On bacterial thioredoxin, the surface this nanobody covers takes in the active-site loop, the start of the helix that follows it, and neighbouring loops beside a second helix. We have no binding measurements: all structures and outcomes here come from a structure prediction model.

The target sequence: MNKNTTYTVLTDANFQQEVLEYPGPVLVAFGADWCGTCRIIEPILERLEAEYKGRIKFGKLDVYHNERTAEAYAMAKLPTLIFFKDGQVMDHIIGVASEKVIAAKLRSLL

The starting nanobody: QVQLVESGGGLVQAGGSLRLSCAASGYTYSLAEMGWYRQAPGKERELVAGIVIENGETYYADSVKGRFTISRDNAKNTVYLQMNSLKPEDTAVYYCAARSEGRRIKFYWGQGTQVTVSS

This is the structural model for those sequences.
């Protein structure tokens, strides 16, 4: 039971269905269980998920446990945020970014 | 690739201090983070502290904030964990960990060093 999970947990098995076949905007956060830079943006993403609930789907993927998807997107730095709409990559942020920067890119998906 | 060697563990009385060291060797220029995790018997491995190599930013688990300090030797790929005001619940095997970036992201772990805090 994942009572504290606010995002769709993405895996190599479900990425196609949950992101690429999803009709609408999705933010995918690529990270890891141990990743200090990922911890910096976690509270930012929690606030934004709550704000955009029902309008933008949020998912997270652990690159340590999901190597196929990490390789497919040439994942080289954490955290990385990829912004999808209708299965297409629309934008990305590599590394830590402010809430303002992330929110601006989210608004551009609407 | 990258090898991590920990030292400095041991037995200490509650309220005491220990200093752990971790030296990274091998292909170290791509290291993005180094840090410390710990695992107590019957528990999952948990973050203790980390340092981002590029900018020196540090972060800590809530349970150790104010008591533990991570630092890095600016001339080498060596990190230290100064552990003050130790409590019996800090008893665990402490692992040095590193993450590299570049062509792909890789994770490295040391063999671990035992820290035992007696009441």
């Amino acid at each position: 039971m994942n009572k504290n999970t606010t995002y769709t947990v993405l895996t190599d098995a479900n990425f196609q269905q949950e992101v690429l076949e999803y009709p609408g905007p999705v933010l995918v956060a690529f990270g890891a269980d141990w990743c200090g830079t990922c911890r910096i943006i976690e509270p930012i993403l929690e606030r934004l998920e709550a704000e955009y609930k029902g309008r933008i789907k949020f998912g997270k993927l652990d690159v340590y446990h999901n190597e196929r998807t990490a390789e497919a997107y040439a994942m080289a730095k954490l955290p990385t945020l990829i912004f999808f709409k209708d299965g297409q990559v629309m934008d990305h942020i590599i590394g830590v970014a402010s809430e303002k920067v992330i929110a601006a890119k989210l608004r551009s998906l609407l | 690739q990258v090898q991590l060697v920990e030292s400095g563990g041991g037995l200490v009385q509650a309220g005491g201090s220990l200093r752990l060291s971790c030296a990274a060797s091998g292909y170290t220029y791509s290291l993005a983070e180094m840090g410390w995790y710990r695992q107590a018997p019957g528990k999952e491995r948990e973050l203790v502290a980390g340092i981002v190599i590029e900018n020196g930013e540090t972060y800590y688990a809530d349970s150790v904030k104010g008591r533990f300090t991570i630092s890095r030797d600016n001339a080498k790929n060596t990190v230290y964990l100064q552990m003050n005001s130790l409590k019996p619940e800090d008893t665990a095997v402490y692992y040095c960990a590193a993450r590299s970036e570049g062509r792909r992201i890789k994770f490295y772990w040391g063999q671990g060093t035992q820290v035992t805090v007696s009441s």

The nanobody meets this surface with its three binding loops, CDR1, CDR2 and CDR3, and part of the framework that supports them. Each variant makes one mutation in the working design, meaning the best design so far, and is judged against it.

Y59L puts leucine in place of a CDR2 tyrosine that rests against the target's Cys35, Gly36 and Arg39. The prediction is a step back from the starting design. The model cannot place the variant with confidence, so there are no new contacts to read. Leucine may lack the reach and the polar tip that let tyrosine fit the start of this helix.

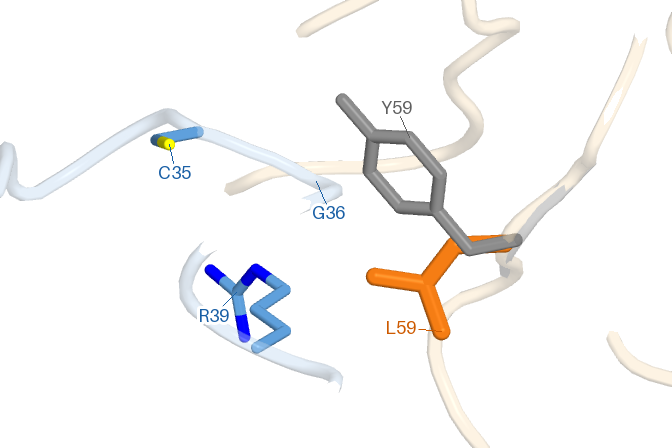
Y59L overlaid on the earlier design's pose, with the old side chain in gray, the new one in orange, and target residues Cys35, Gly36 and Arg39 in blue. Dashes in these pictures mark polar contacts in a single prediction; the text follows the consensus of the predictions, so the two can differ.

In CDR3, Arg99 lies against the target's Trp34 and Leu78, and R99F swaps it for phenylalanine. With this mutation, affinity is expected to increase, and the variant becomes the working design. Phe99 keeps both neighbours and adds the target's Cys35, while the binder's Glu101 gains a salt bridge to the target's Lys77. An uncharged ring probably suits this hydrophobic patch better than arginine does.

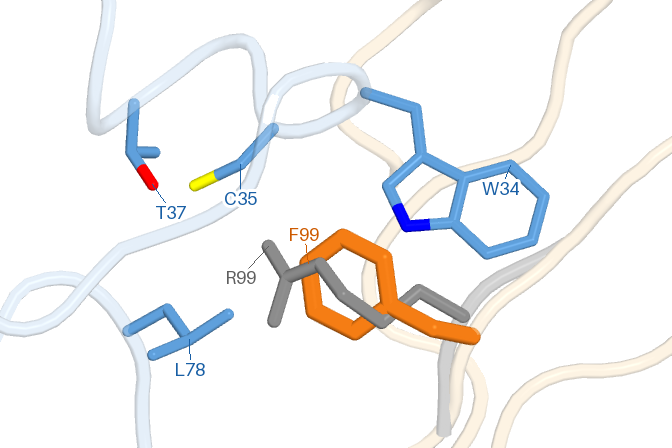
R99F beside the target's Trp34, Cys35, Thr37 and Leu78.

I105V trims one carbon from a CDR3 isoleucine that touches the target loop from Met75 to Leu78. The variant's predicted affinity rises above that of the working design, so the mutation is kept. Val105 still contacts Ala76, Lys77 and Leu78, and its backbone now forms a hydrogen bond with that of Met75. The smaller side chain may let the two main chains draw closer.

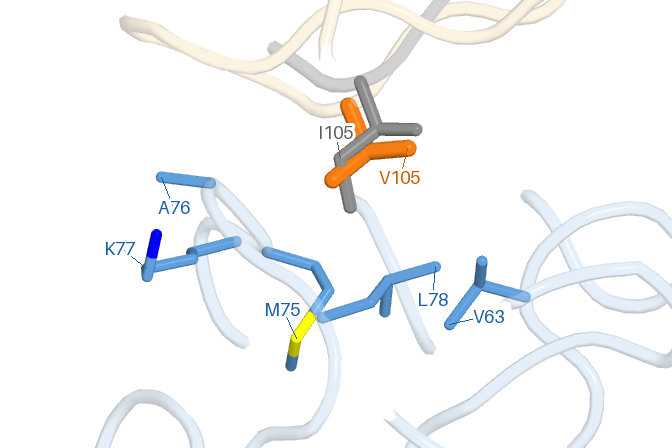
I105V with the target's Val63 and the stretch from Met75 to Leu78.

The binder's Phe99 now sits against the target's Cys35 and Leu78, and F99P turns it into proline. Checked in silico, this looks like a large downgrade, and phenylalanine stays. No reliable binding arrangement emerges. Proline removes the aromatic ring and restricts the backbone, either of which could unsettle CDR3.

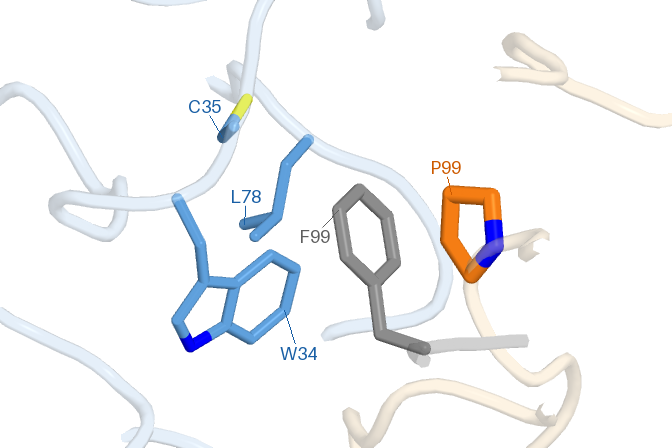
F99P near the target's Trp34, Cys35 and Leu78.

In CDR1, Glu33 touches the target's Cys35 and hydrogen bonds to the backbone of Gly36 and Thr37. E33Q keeps its shape but removes its charge. The modelled result is a regression from the working design. Gln33 holds on to Cys35 and Gly36 but loses the bond to Thr37. The first turn of a helix exposes backbone NH groups, which probably favor a negative carboxylate over a neutral amide.

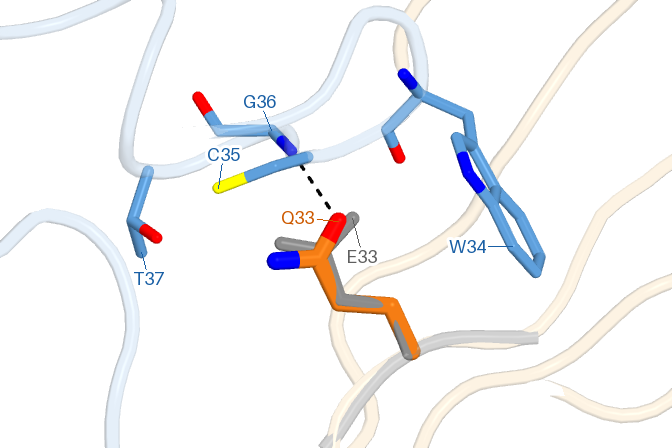
E33Q alongside target residues Trp34 to Thr37.

G102P replaces a CDR3 glycine whose main chain hydrogen bonds to that of the target's Ala76. With proline here, affinity is predicted to drop sharply, and the model finds no convincing fit. Proline has no backbone NH to donate and cannot adopt many of glycine's conformations, so it may prevent the loop from pairing with the target.

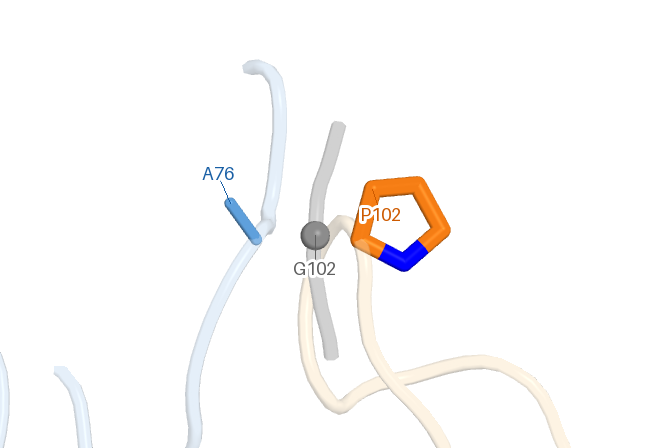
G102P overlaid on the earlier design's pose, next to the target's Ala76.

Next door, the binder's Glu101 lies along the target's Lys77, forms a salt bridge with it, and hydrogen bonds to the backbone of Leu78. E101R reverses its charge. This variant's computed affinity sinks far below the working design's. Its placement is too uncertain to show contacts, but a likely cause is that attraction to Lys77 turns into repulsion.

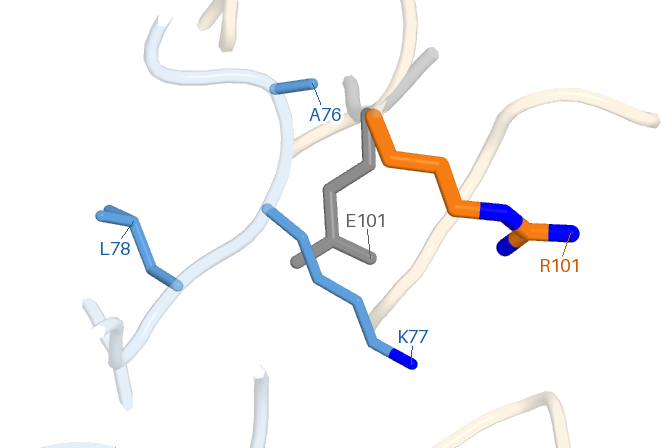
E101R with the target's Ala76, Lys77 and Leu78.

V52I adds one carbon to a CDR2 valine that contacts the target's Gly36 and Thr37. In the model it looks like an upgrade, and it joins R99F and I105V in the working design. Ile52 touches the same residues, so no new partner explains the gain. It may simply fill the space against the helix more snugly.

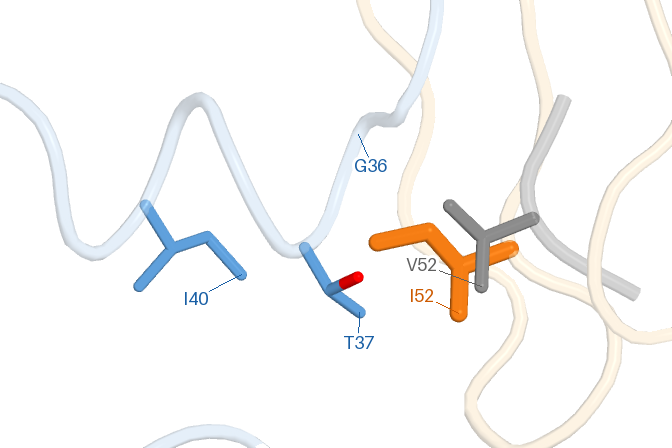
V52I beside the target's Gly36, Thr37 and Ile40.

The binder's Glu33 now touches the target's Cys35 and Gly36, and hydrogen bonds to the Thr37 side chain as well as the backbone of Gly36 and Thr37. E33L substitutes leucine. The prediction is a large step backward, with no dependable structure for the complex. A leucine side chain can make none of those hydrogen bonds, which may be why it costs more than glutamine did.

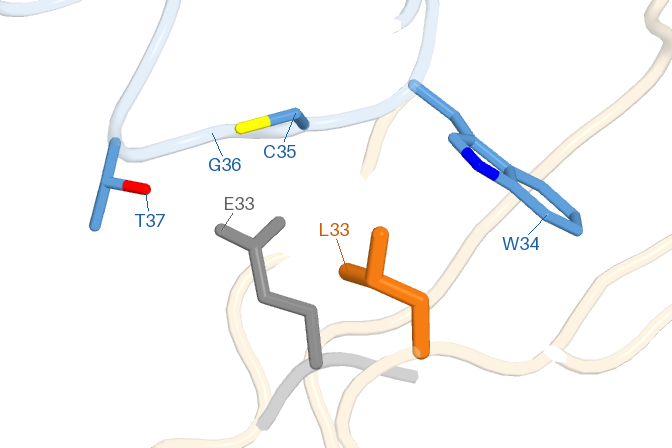
E33L alongside the target's Trp34, Cys35, Gly36 and Thr37.

N55D introduces a negative charge at a CDR2 asparagine that has no consistent contact with the target. Affinity is expected to stay about where it is, and the working design keeps Asn55. Aspartate finds no lasting partner either, so the position is probably too far from the target for this change to matter.

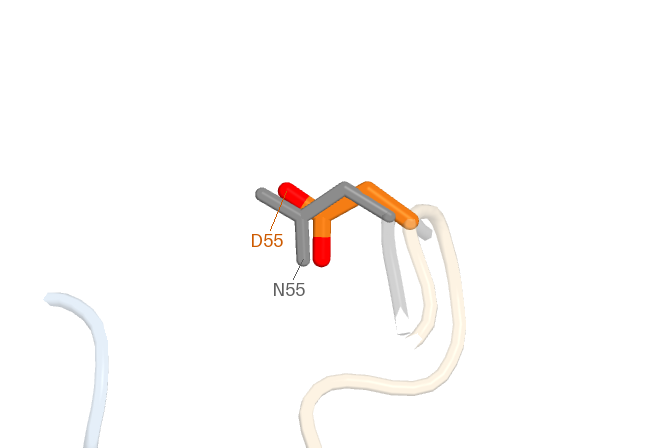
N55D, with no target residue close enough to be drawn.

In CDR3, Phe107 nestles among the target's Ala32, Trp34, Val63 and Tyr64. F107M exchanges its ring for a flexible methionine. Modelled affinity falls far below that of the working design. Met107 reaches only Trp34 and Tyr64, and the losses spread: the binder's Ala97, Phe99 and Arg104 lose touch with the target's Trp34, Cys35 and Ala74, respectively. The ring appears to bridge two target loops and help seat the rest of CDR3.

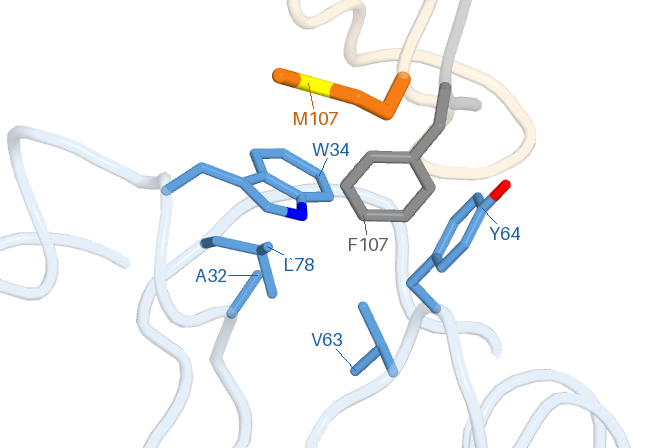
F107M among the target's Ala32, Trp34, Val63, Tyr64 and Leu78.

A98F puts a large ring on a CDR3 alanine that only grazes the target's Trp34. Run through the model, it comes out as a downgrade. Phe98 still makes only glancing contact with Trp34, so the interface does not explain the loss. The extra bulk might crowd the nanobody's own loops.

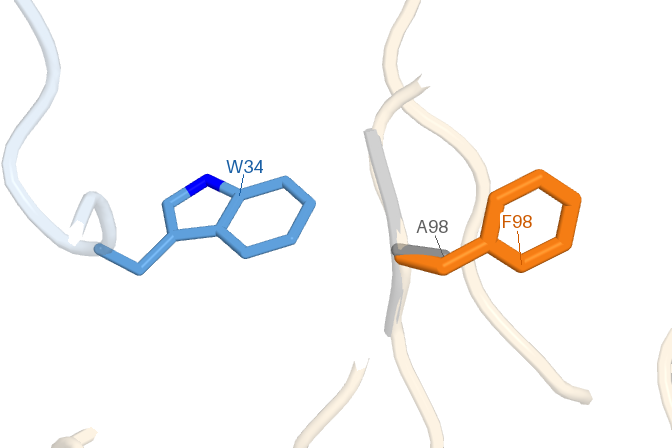
A98F near the target's Trp34.

Back in CDR2, Tyr59 now hydrogen bonds to the backbone of the target's Trp34 and Gly36 while leaning on Gly36 and Arg39. Y59R makes it an arginine. The computed outcome is a setback relative to the working design. Arg59 touches all of these residues and keeps the bond to Trp34, but loses the one to Gly36 and brings a positive charge close to Arg39. The binder's Tyr37 also loses its hydrogen bond to the target's Trp34 backbone. Together with Y59L, this suggests that the site prefers a neutral ring with a polar tip.

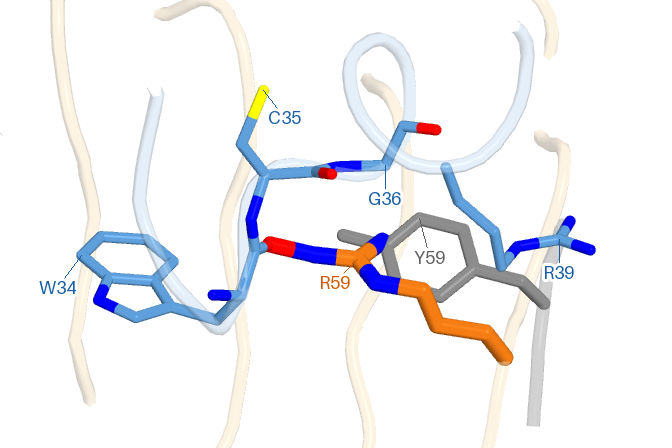
Y59R with the target's Trp34, Cys35, Gly36 and Arg39.

Arg104, in CDR3, lies against the target's Glu71 and Ala74 and makes a salt bridge with Glu71. R104V shortens it to valine. With that change, predicted affinity decreases. Val104 still touches Glu71, but the salt bridge and the Ala74 contact are gone. New packing between the binder's Trp109 and the target's Tyr64 apparently does not make up for them.

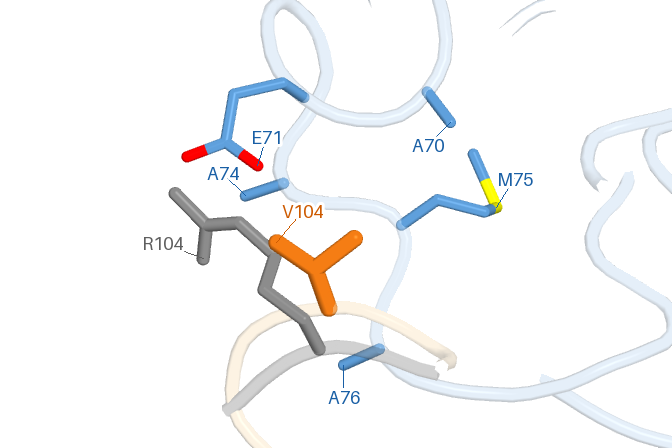
R104V near the target's Ala70, Glu71, Ala74, Met75 and Ala76.

R104Y replaces the same arginine, the partner of the target's Glu71 and Ala74, with a bulky tyrosine. The variant's affinity is predicted to fall below the working design's, so arginine remains. Tyr104 touches both target residues but cannot form the salt bridge. Since valine and tyrosine share that loss, charge is probably what matters here.

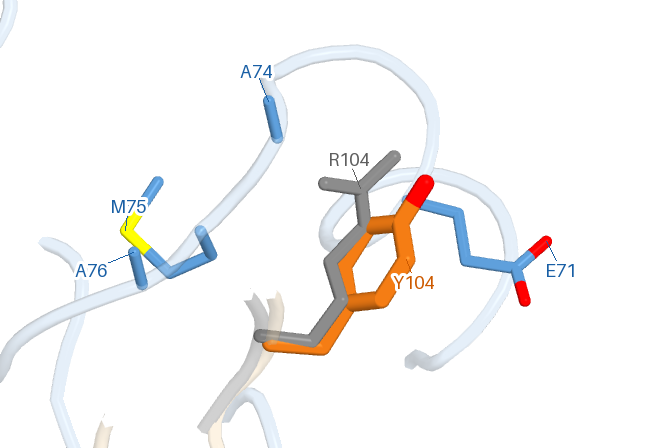
R104Y near the target's Glu71, Ala74, Met75 and Ala76.

The binder's Val105 pairs its backbone with the target's Met75 and rests on Ala76, Lys77 and Leu78. V105M gives it a longer, unbranched side chain. In silico, this looks like a major downgrade, and the model no longer settles on a trustworthy complex. With valine ahead of isoleucine and methionine far behind valine, the space seems to suit a compact, branched residue.

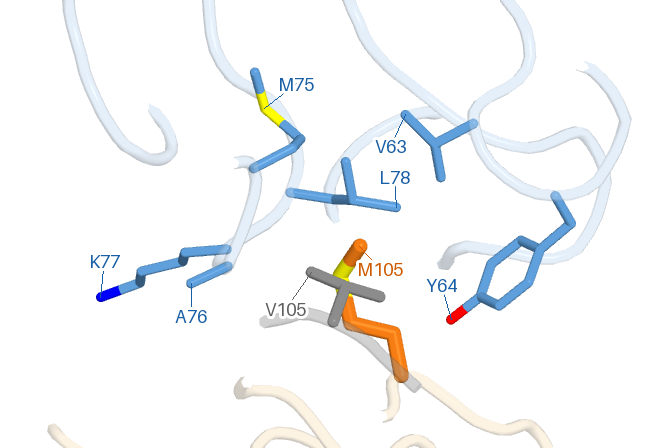
V105M with the target's Val63, Tyr64 and Met75 to Leu78.

The best design overall carries V52I, R99F and I105V. It is predicted to be far better than the starting nanobody, although the model is only moderately confident in its interface.

Its sequence: QVQLVESGGGLVQAGGSLRLSCAASGYTYSLAEMGWYRQAPGKERELVAGIIIENGETYYADSVKGRFTISRDNAKNTVYLQMNSLKPEDTAVYYCAAFSEGRRVKFYWGQGTQVTVSS

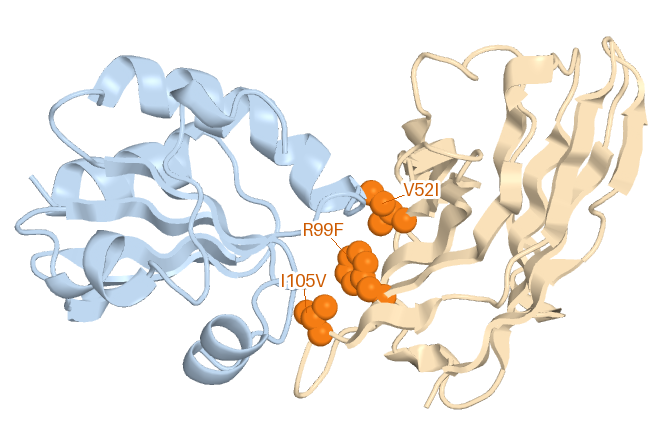
The whole final complex, with thioredoxin in pale blue, the nanobody in pale orange, and the side chains that differ from the start as orange spheres.

Against this face of thioredoxin, the predictions favor a hydrophobic core with aromatic rings at binder positions 99 and 107. Phe99 covers the target's Cys35 and Leu78, and Phe107 spans the loops carrying Trp34 and Tyr64. The aliphatic positions are sensitive to a single carbon: isoleucine is preferred at binder position 52, against the helix, and valine at 105, where the backbones meet. Glycine at 102 supports a similar backbone pairing with the target's Ala76.

Around that core, the predictions favor matched polar partners. These are the binder's Glu33 and Tyr59 for the exposed target backbone around Gly36, Glu101 for the target's Lys77, and Arg104 for the target's Glu71. They weigh against proline at binder positions 99 and 102, methionine at 105 and 107, a bulky ring at 98, positive charge facing the target's Arg39 or Lys77, and replacements that keep a contact while giving up its hydrogen bond or salt bridge.